# A minibinder against 7,8-dihydroneopterin aldolase

The surface covered by this binder centered on a target helix running from Ala88 to Met99, with acidic Glu89 and Asp92 at one end and nonpolar Leu93, Ala95, Gly96 and Phe97 further along. It continued over the loop from Gly100 to Asp104 and reached His48, Lys56 and Arg57. The target was 7,8-dihydroneopterin aldolase from Actinomycetes, an enzyme of folate synthesis.

Target sequence: MFARHQSASGPTAGRGVRSEHTGAESVRPVRPARRDVIRLMGISAVGHHGVFEAEKREGQPFAVDVVMHVDVAEAAATDDLTKTVNYAEVGDLVAGFIMGEPFDLIETLADRIAGTILQTQPLAGTVEVTVHKPQAPLPHEFHDVQVTVVRDRADLEASR

The starting binder had 63 residues and three helices: SLEEQMFKILLRLYKRNPKAFKKFLKKQLKNFEKRAKSGDMSEGQRINYDVFKKIFKYIKKNQ

Co-folded model of the target and the binder:
């Protein structure tokens, strides 16, 4: 009797506890959708974001990392670039934001980038955007300041 | 130059997805103009604004 879902059970799942067929009759775990990840790390440019006049006037280097949660199984099976995220387009979009309209807060910059990636890359389910501001005007020696935002399609719908 | 690199990046975005880029560009220009009218735009920010205006003129000319 092997109708068989080998992967689901723990080794000794005890004692015949098959528990809840009740939930729609499936006993197998459902694999999470969009569990694959595409990372685009360190897109860098000079931008003029910040609250201080020197930042606005002179600019400073920013870097952005993008992590996109996607299911790439079809792209991989068919070798078809239309079945995955266009990360070249994402990279150019990120650079456009770094060099584009100034924001006072890097939180805002990160939020706008994430939202626009979701709008332009329908295959991405969740997007994590990290903005690096290593030359932030702090009175300390430090290596970096980072803000990460995480946005999904529910967040995109709520921002309408 | 940096301005030329910016323009090339923006042009690539336009060619890949013209509709999405026009929406992006409209938002960018609206917010740049808001800062310009309020006097809250530095010379460095104005250089970037000028590049965004240049790509806007290019797109209009090539419709």
């Amino acid at each position: 009797m092997f109708a068989r879902h080998q992967s689901a059970s723990g080794p000794t799942a005890g004692r015949g506890v098959r528990s809840e067929h009740t939930g729609a009759e499936s006993v197998r775990p459902v694999r999470p959708a969009r569990r694959d990840v595409i990372r685009l790390m360190g897109i860098s440019a000079v931008g003029h974001h910040g609250v201080f006049e020197a930042e606005k006037r002179e600019g400073q280097p920013f870097a952005v990392d993008v992590v996109m949660h996607v299911d790439v199984a079809e792209a991989a099976a068919t070798d078809d670039l239309t079945k995955t995220v266009n990360y070249a387009e994402v990279g150019d979009l990120v650079a456009g934001f770094i060099m584009g309209e100034p924001f006072d807060l890097i939180e805002t910059l990160a939020d706008r980038i994430a939202g626009t990636i979701l709008q332009t890359q329908p295959l991405a389910g969740t997007v994590e955007v990290t903005v690096h501001k290593p030359q932030a005007p702090l009175p300390h020696e430090f290596h970096d300041v980072q803000v990460t935002v995480v946005r999904d399609r529910a967040d995109l719908e709520a921002s309408r | 130059s940096l301005e030329e690199q910016m323009f090339k990046i923006l042009l690539r975005l336009y060619k890949r997805n013209p509709k999405a880029f026009k929406k992006f560009l409209k938002k960018q220009l609206k917010n740049f103009e808001k800062r310009a009218k309020s006097g809250d735009m530095s010379e460095g920010q104005r250089i970037n604004y000028d590049v965004f205006k240049k790509i806007f003129k290019y797109i209009k000319k090539n419709q």

Every structure and effect here came from a model's prediction of the interface, and none was measured. Each round made one substitution in the working design, the best so far, and was compared against it.

## Phe24 to Met

Changing Phe24 to Met, in the binder's second helix, gave a far poorer predicted binder. The ring had rested on the target's Leu93, Gly96 and Phe97, and without it the model could not place the binder reliably. A flexible chain probably covered the flat patch at Gly96 less well.

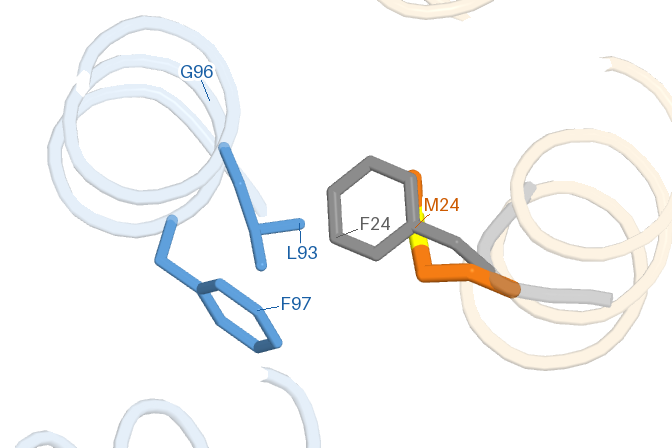
Phe24 to Met, overlaid on the earlier pose by target Leu93, Gly96 and Phe97, with the old side chain gray, the new orange and target residues blue. Dashes in these pictures mark polar contacts in a single prediction; the text counts only contacts that most of the models share.

## Leu2 to Gln

Leu2 to Gln, at the start of the first helix, was favored by the calculation and entered the working design. Neither residue made steady contact with the target. The binder's Arg12 added packing to its salt bridge with target Asp92, but the contacts offered no direct explanation.

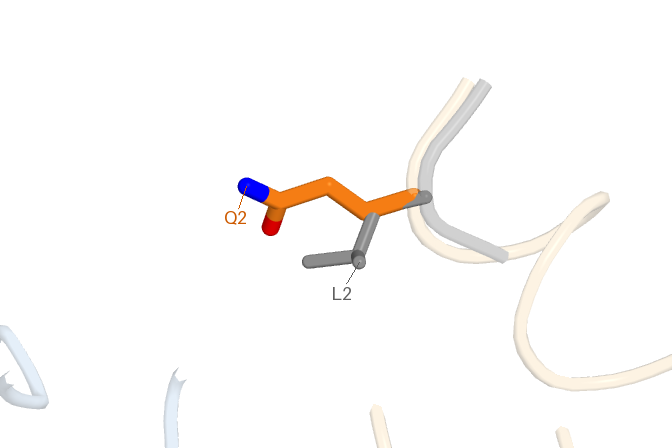
Leu2 to Gln, with no target residue near enough to draw.

## Arg12 to Val

With Arg12 to Val in the first helix, the design was predicted to bind much worse. Arginine had paired with the target's Asp92, whereas the variant had no dependable placement. Valine lacks both the charge and the reach for that salt bridge.

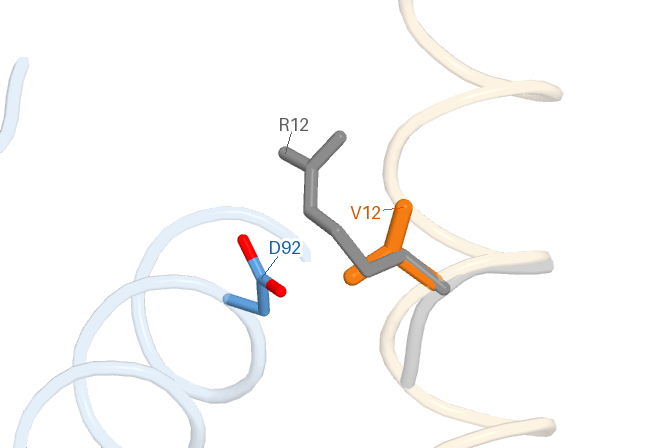
Arg12 to Val, overlaid on the earlier pose by target Asp92.

## Leu13 to Ile

Next door, Leu13 to Ile was strongly disfavored by the calculation. Both isomers lay against the target's Asp92 and Leu93, so the contacts left the drop unexplained. Isoleucine branches right beside the backbone, which may have fitted this helical site badly.

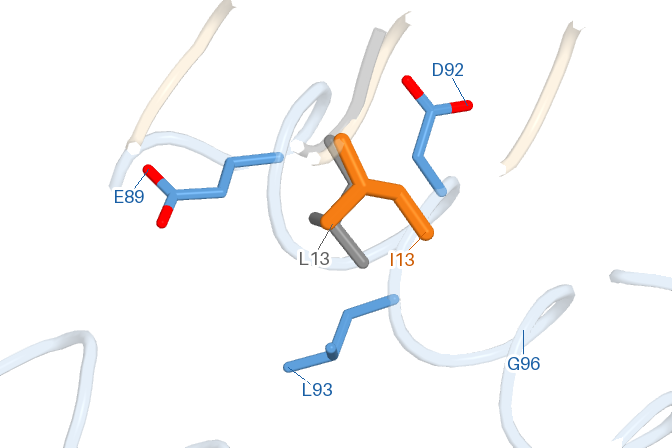
Leu13 to Ile near target Glu89, Asp92, Leu93 and Gly96.

## Arg16 to Glu

Reversing a first-helix charge, Arg16 to Glu, was expected to reduce affinity. Arginine had leaned on the target's Ala88 and Glu89 and formed a salt bridge with Asp92. Glutamate found a hydrogen bond to target Asn86, but that apparently could not offset losing the bridge and bringing negative charge up to Glu89.

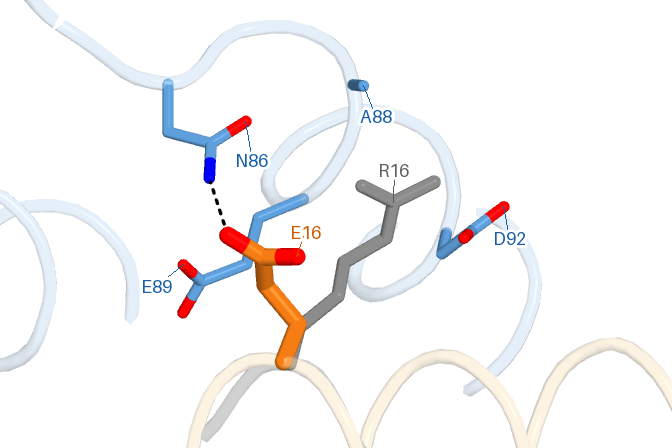
Arg16 to Glu near target Asn86, Ala88, Glu89 and Asp92.

## Leu10 to Tyr

Leu10 to Tyr, also in the first helix, produced a much poorer predicted binder. Leucine had only grazed the target's Gly96, and with tyrosine the binder's position became uncertain. The larger, polar ring may have crowded the interface or the binder's own core.

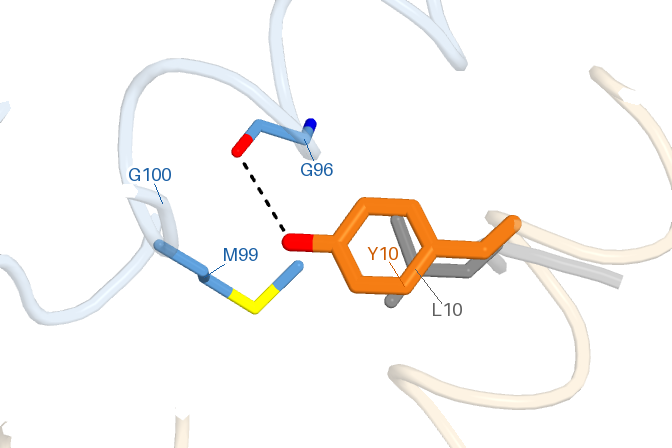
Leu10 to Tyr near target Gly96, Met99 and Gly100.

## Asn31 to Gly

In the second helix, Asn31 to Gly was expected to enhance affinity, and it joined Gln2 in the working design. Asparagine had touched and hydrogen-bonded to the target's Glu101, which glycine hardly reached. That bond seemed dispensable, perhaps because water can replace an exposed partner, though the contacts did not explain the gain.

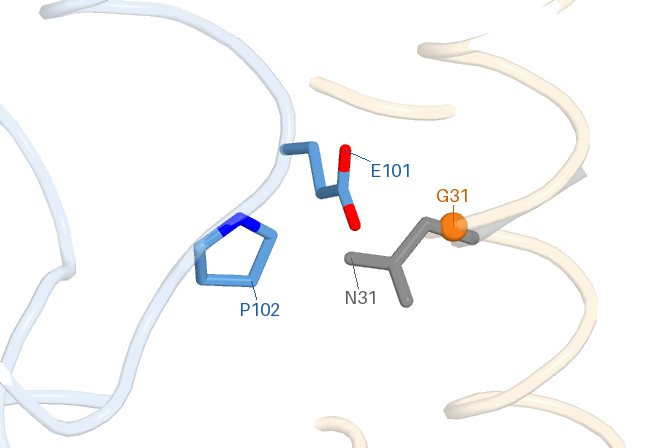
Asn31 to Gly near target Glu101 and Pro102.

## Gln45 to Leu

The third-helix substitution Gln45 to Leu was predicted to bind worse. Leucine stayed against the target's His48 and Pro102 but lost glutamine's hydrogen bond to the His48 backbone and its contact with Lys56. The binder's Asp40 also lost its salt bridge to Lys56, and Ser42 its packing there, suggesting that the amide helped organize this polar corner.

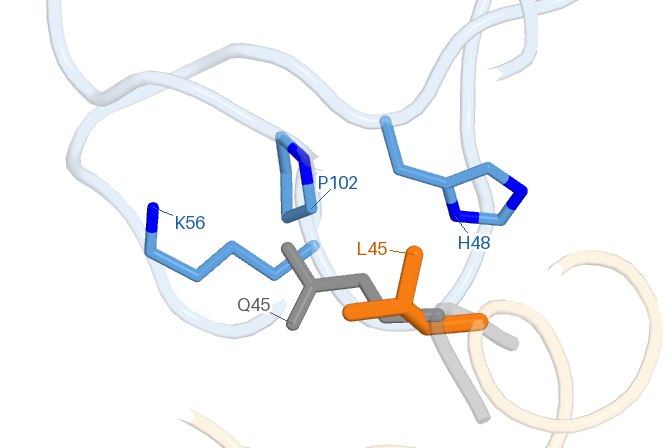
Gln45 to Leu near target His48, Lys56 and Pro102.

## Arg12 to Leu

The calculation disfavored Arg12 to Leu. Leucine still touched the target's Asp92 but could not form a salt bridge. Both it and valine removed the charge, which therefore probably mattered; leucine's milder loss might have reflected its longer reach or the changed working design.

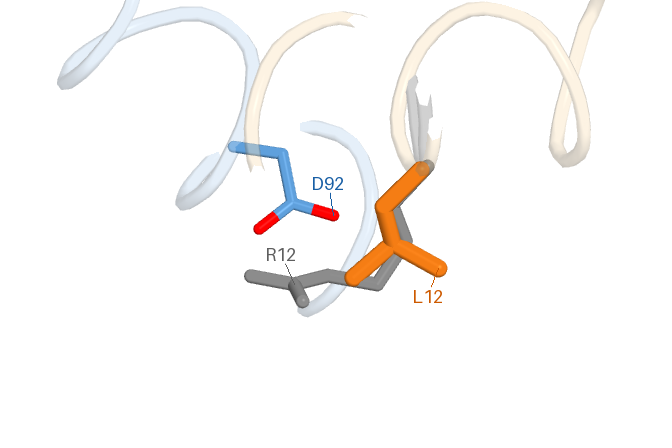
Arg12 to Leu near target Asp92.

## Ile9 to Thr

Ile9 to Thr, in the first helix, left predicted binding about the same and was not kept. Threonine maintained contact with the target's Asp92 and Met99 while giving up Ala95, so full hydrophobic coverage seemed unnecessary here.

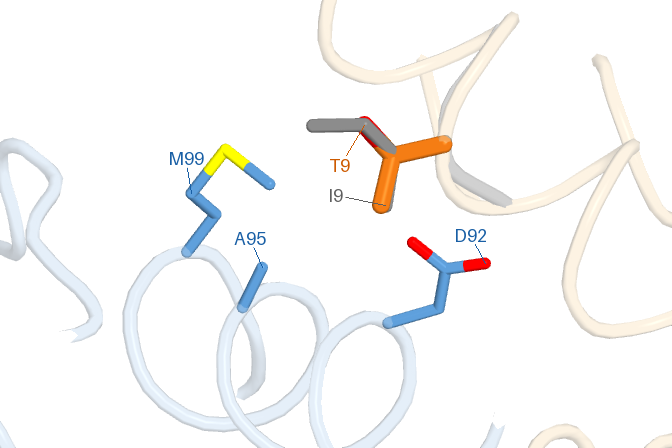
Ile9 to Thr near target Asp92, Ala95 and Met99.

## Leu13 to Phe

The calculation was indifferent to Leu13 to Phe, so leucine stayed. The ring met the same target residues, Asp92 and Leu93. Around it, binder Asn17 gained packing against Glu89, while Ile9 left Asp92 and Phe24 left Leu93. Read alongside isoleucine, this suggested that branching mattered more than bulk.

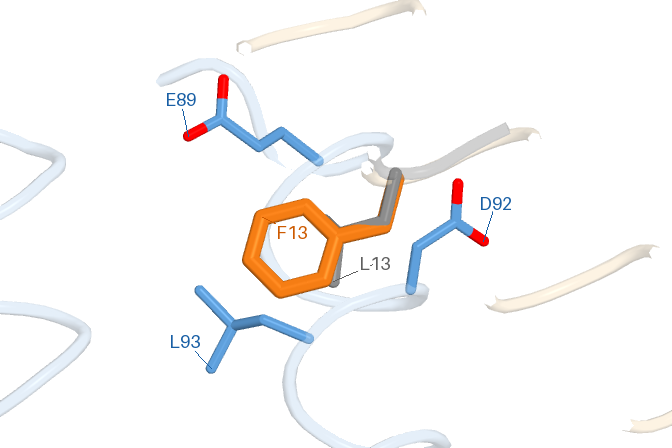
Leu13 to Phe near target Glu89, Asp92 and Leu93.

## Asn48 to Trp

Asn48 to Trp, in the third helix, was expected to reduce affinity sharply. Asparagine had hydrogen-bonded to the backbone of target Met99, whereas tryptophan merely lay against that residue. Binder Asn17 also lost a hydrogen bond to target Glu89. Lost backbone bonding and added bulk could both have contributed.

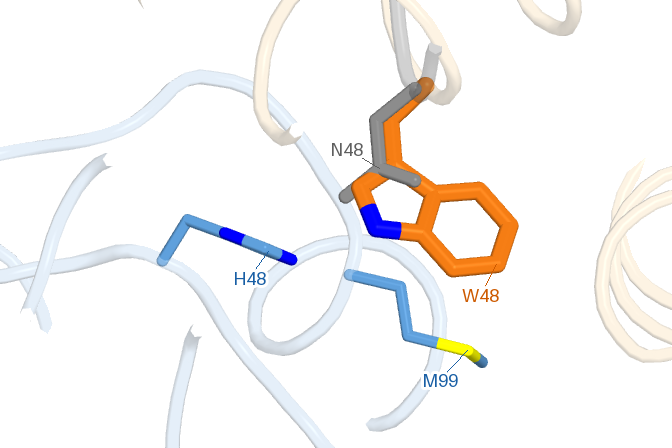
Asn48 to Trp near target His48 and Met99.

## Gln28 to Met

Replacing Gln28 with Met in the second helix made a poorer predicted binder. Methionine kept contact with the target's Gly100 and Glu101 and added Phe97, but could not supply the hydrogen bond to the Glu101 backbone, the likeliest cost. Binder Arg12 also lost its packing against Asp92, and Asn17 its bond to Glu89.

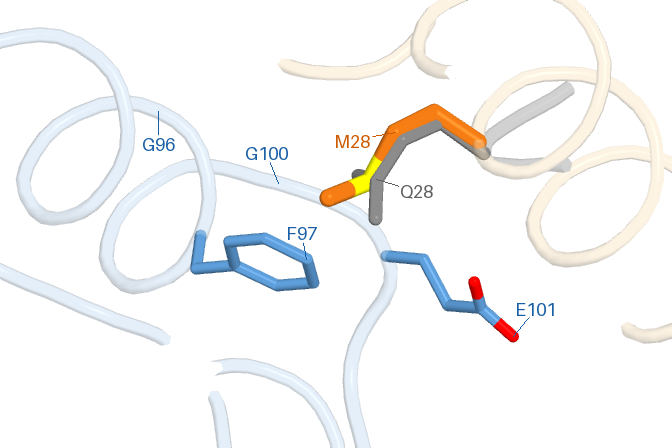
Gln28 to Met near target Gly96, Phe97, Gly100 and Glu101.

## Lys27 to Asp

Lys27 to Asp, also in the second helix, had no clear effect on predicted affinity and was set aside. Lysine had brushed the target's Glu101 and Gln119, and aspartate brushed only Glu101. Such glancing contact probably made the charge unimportant.

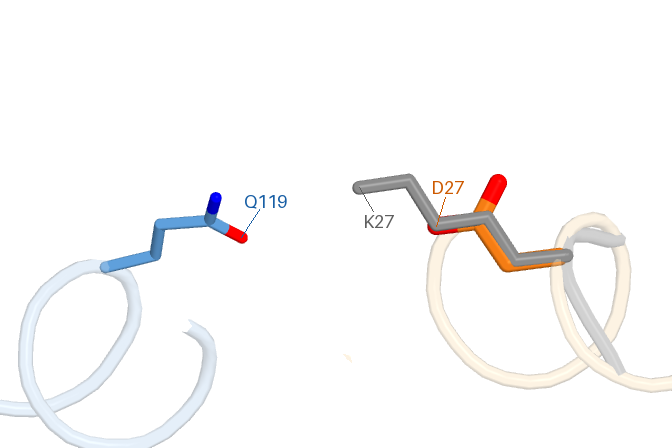
Lys27 to Asp near target Gln119.

## Phe32 to His

With Phe32 to His in the second helix, the design was predicted to bind far worse. Phenylalanine had spanned the target's Gly100, Glu101 and Pro102. Histidine missed Pro102, and binder Arg12 lost its packing against Asp92. Proline pairs well with aromatic faces, and the smaller, more polar ring seemed an inadequate cover.

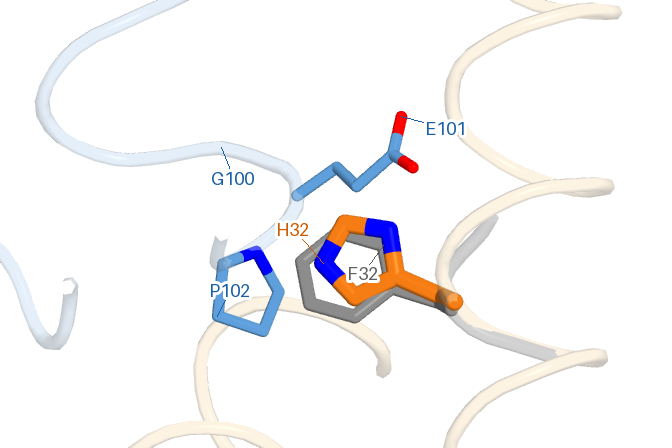
Phe32 to His near target Gly100, Glu101 and Pro102.

## Met6 to Leu

Met6 to Leu, in the first helix, was neutral in the calculation, and methionine remained. Either nonpolar side chain sat against the target's Met99. Binder Arg12's packing against Asp92 and Asn17's bond to Glu89 disappeared here too, so those losses were unlikely to account for the earlier drops.

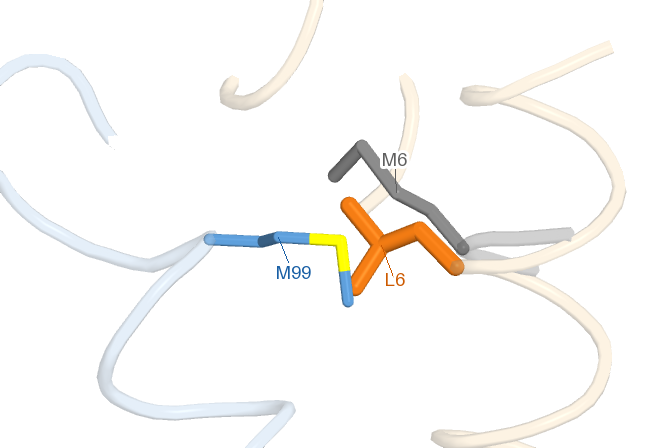
Met6 to Leu near target Met99.

## Arg35 to Lys

Arg35 to Lys, in the second helix, gave a comparable predicted binder and was not adopted. Lysine still touched the target's Pro102 and sat near the like-charged Lys56, but lost the hydrogen bond to the Pro102 backbone and the salt bridge to Asp104. Why those losses cost so little was unclear.

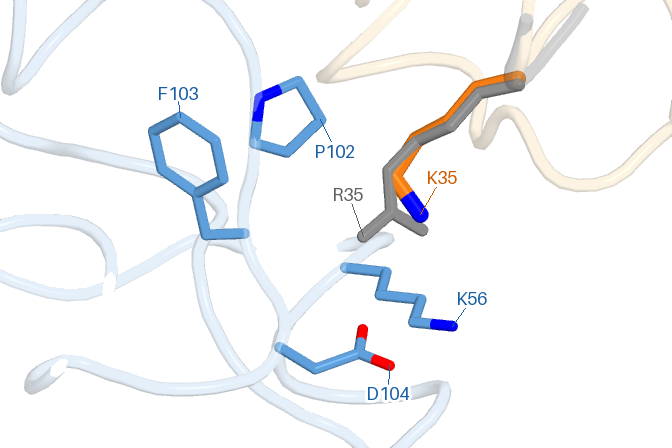
Arg35 to Lys near target Lys56, Pro102, Phe103 and Asp104.

## What the target wanted from a binder

The best design carried Leu2 to Gln and Asn31 to Gly. It was a far better predicted binder than the start, with a confidently modelled interface.

Final sequence: SQEEQMFKILLRLYKRNPKAFKKFLKKQLKGFEKRAKSGDMSEGQRINYDVFKKIFKYIKKNQ

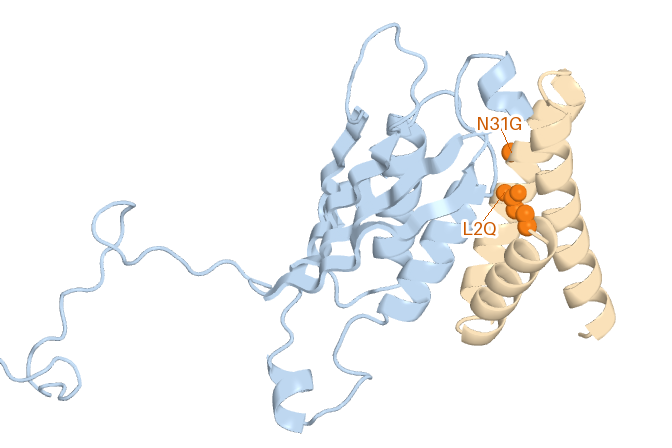
The final complex, with the target pale blue, the binder pale orange and the substitutions Gln2 and Gly31 as orange spheres.

The predictions favored phenylalanine at binder positions 24 and 32, covering the target's Gly96 patch and Gly100 to Pro102 loop. They favored arginine at 12 and 16, facing acidic Asp92, and leucine or phenylalanine at 13, against Leu93. They also preferred the amides of binder Gln28, Gln45 and Asn48, which bonded to the target backbone at Glu101, His48 and Met99. Binder positions 6, 9, 27 and 35 tolerated the substitutions tried, and both predicted gains came outside these anchors.

The calculations argued against trading those amides for hydrophobic side chains, removing positive charge near Asp92, replacing either anchoring phenylalanine with a flexible or more polar residue, or introducing isoleucine at binder position 13 or tyrosine at 10.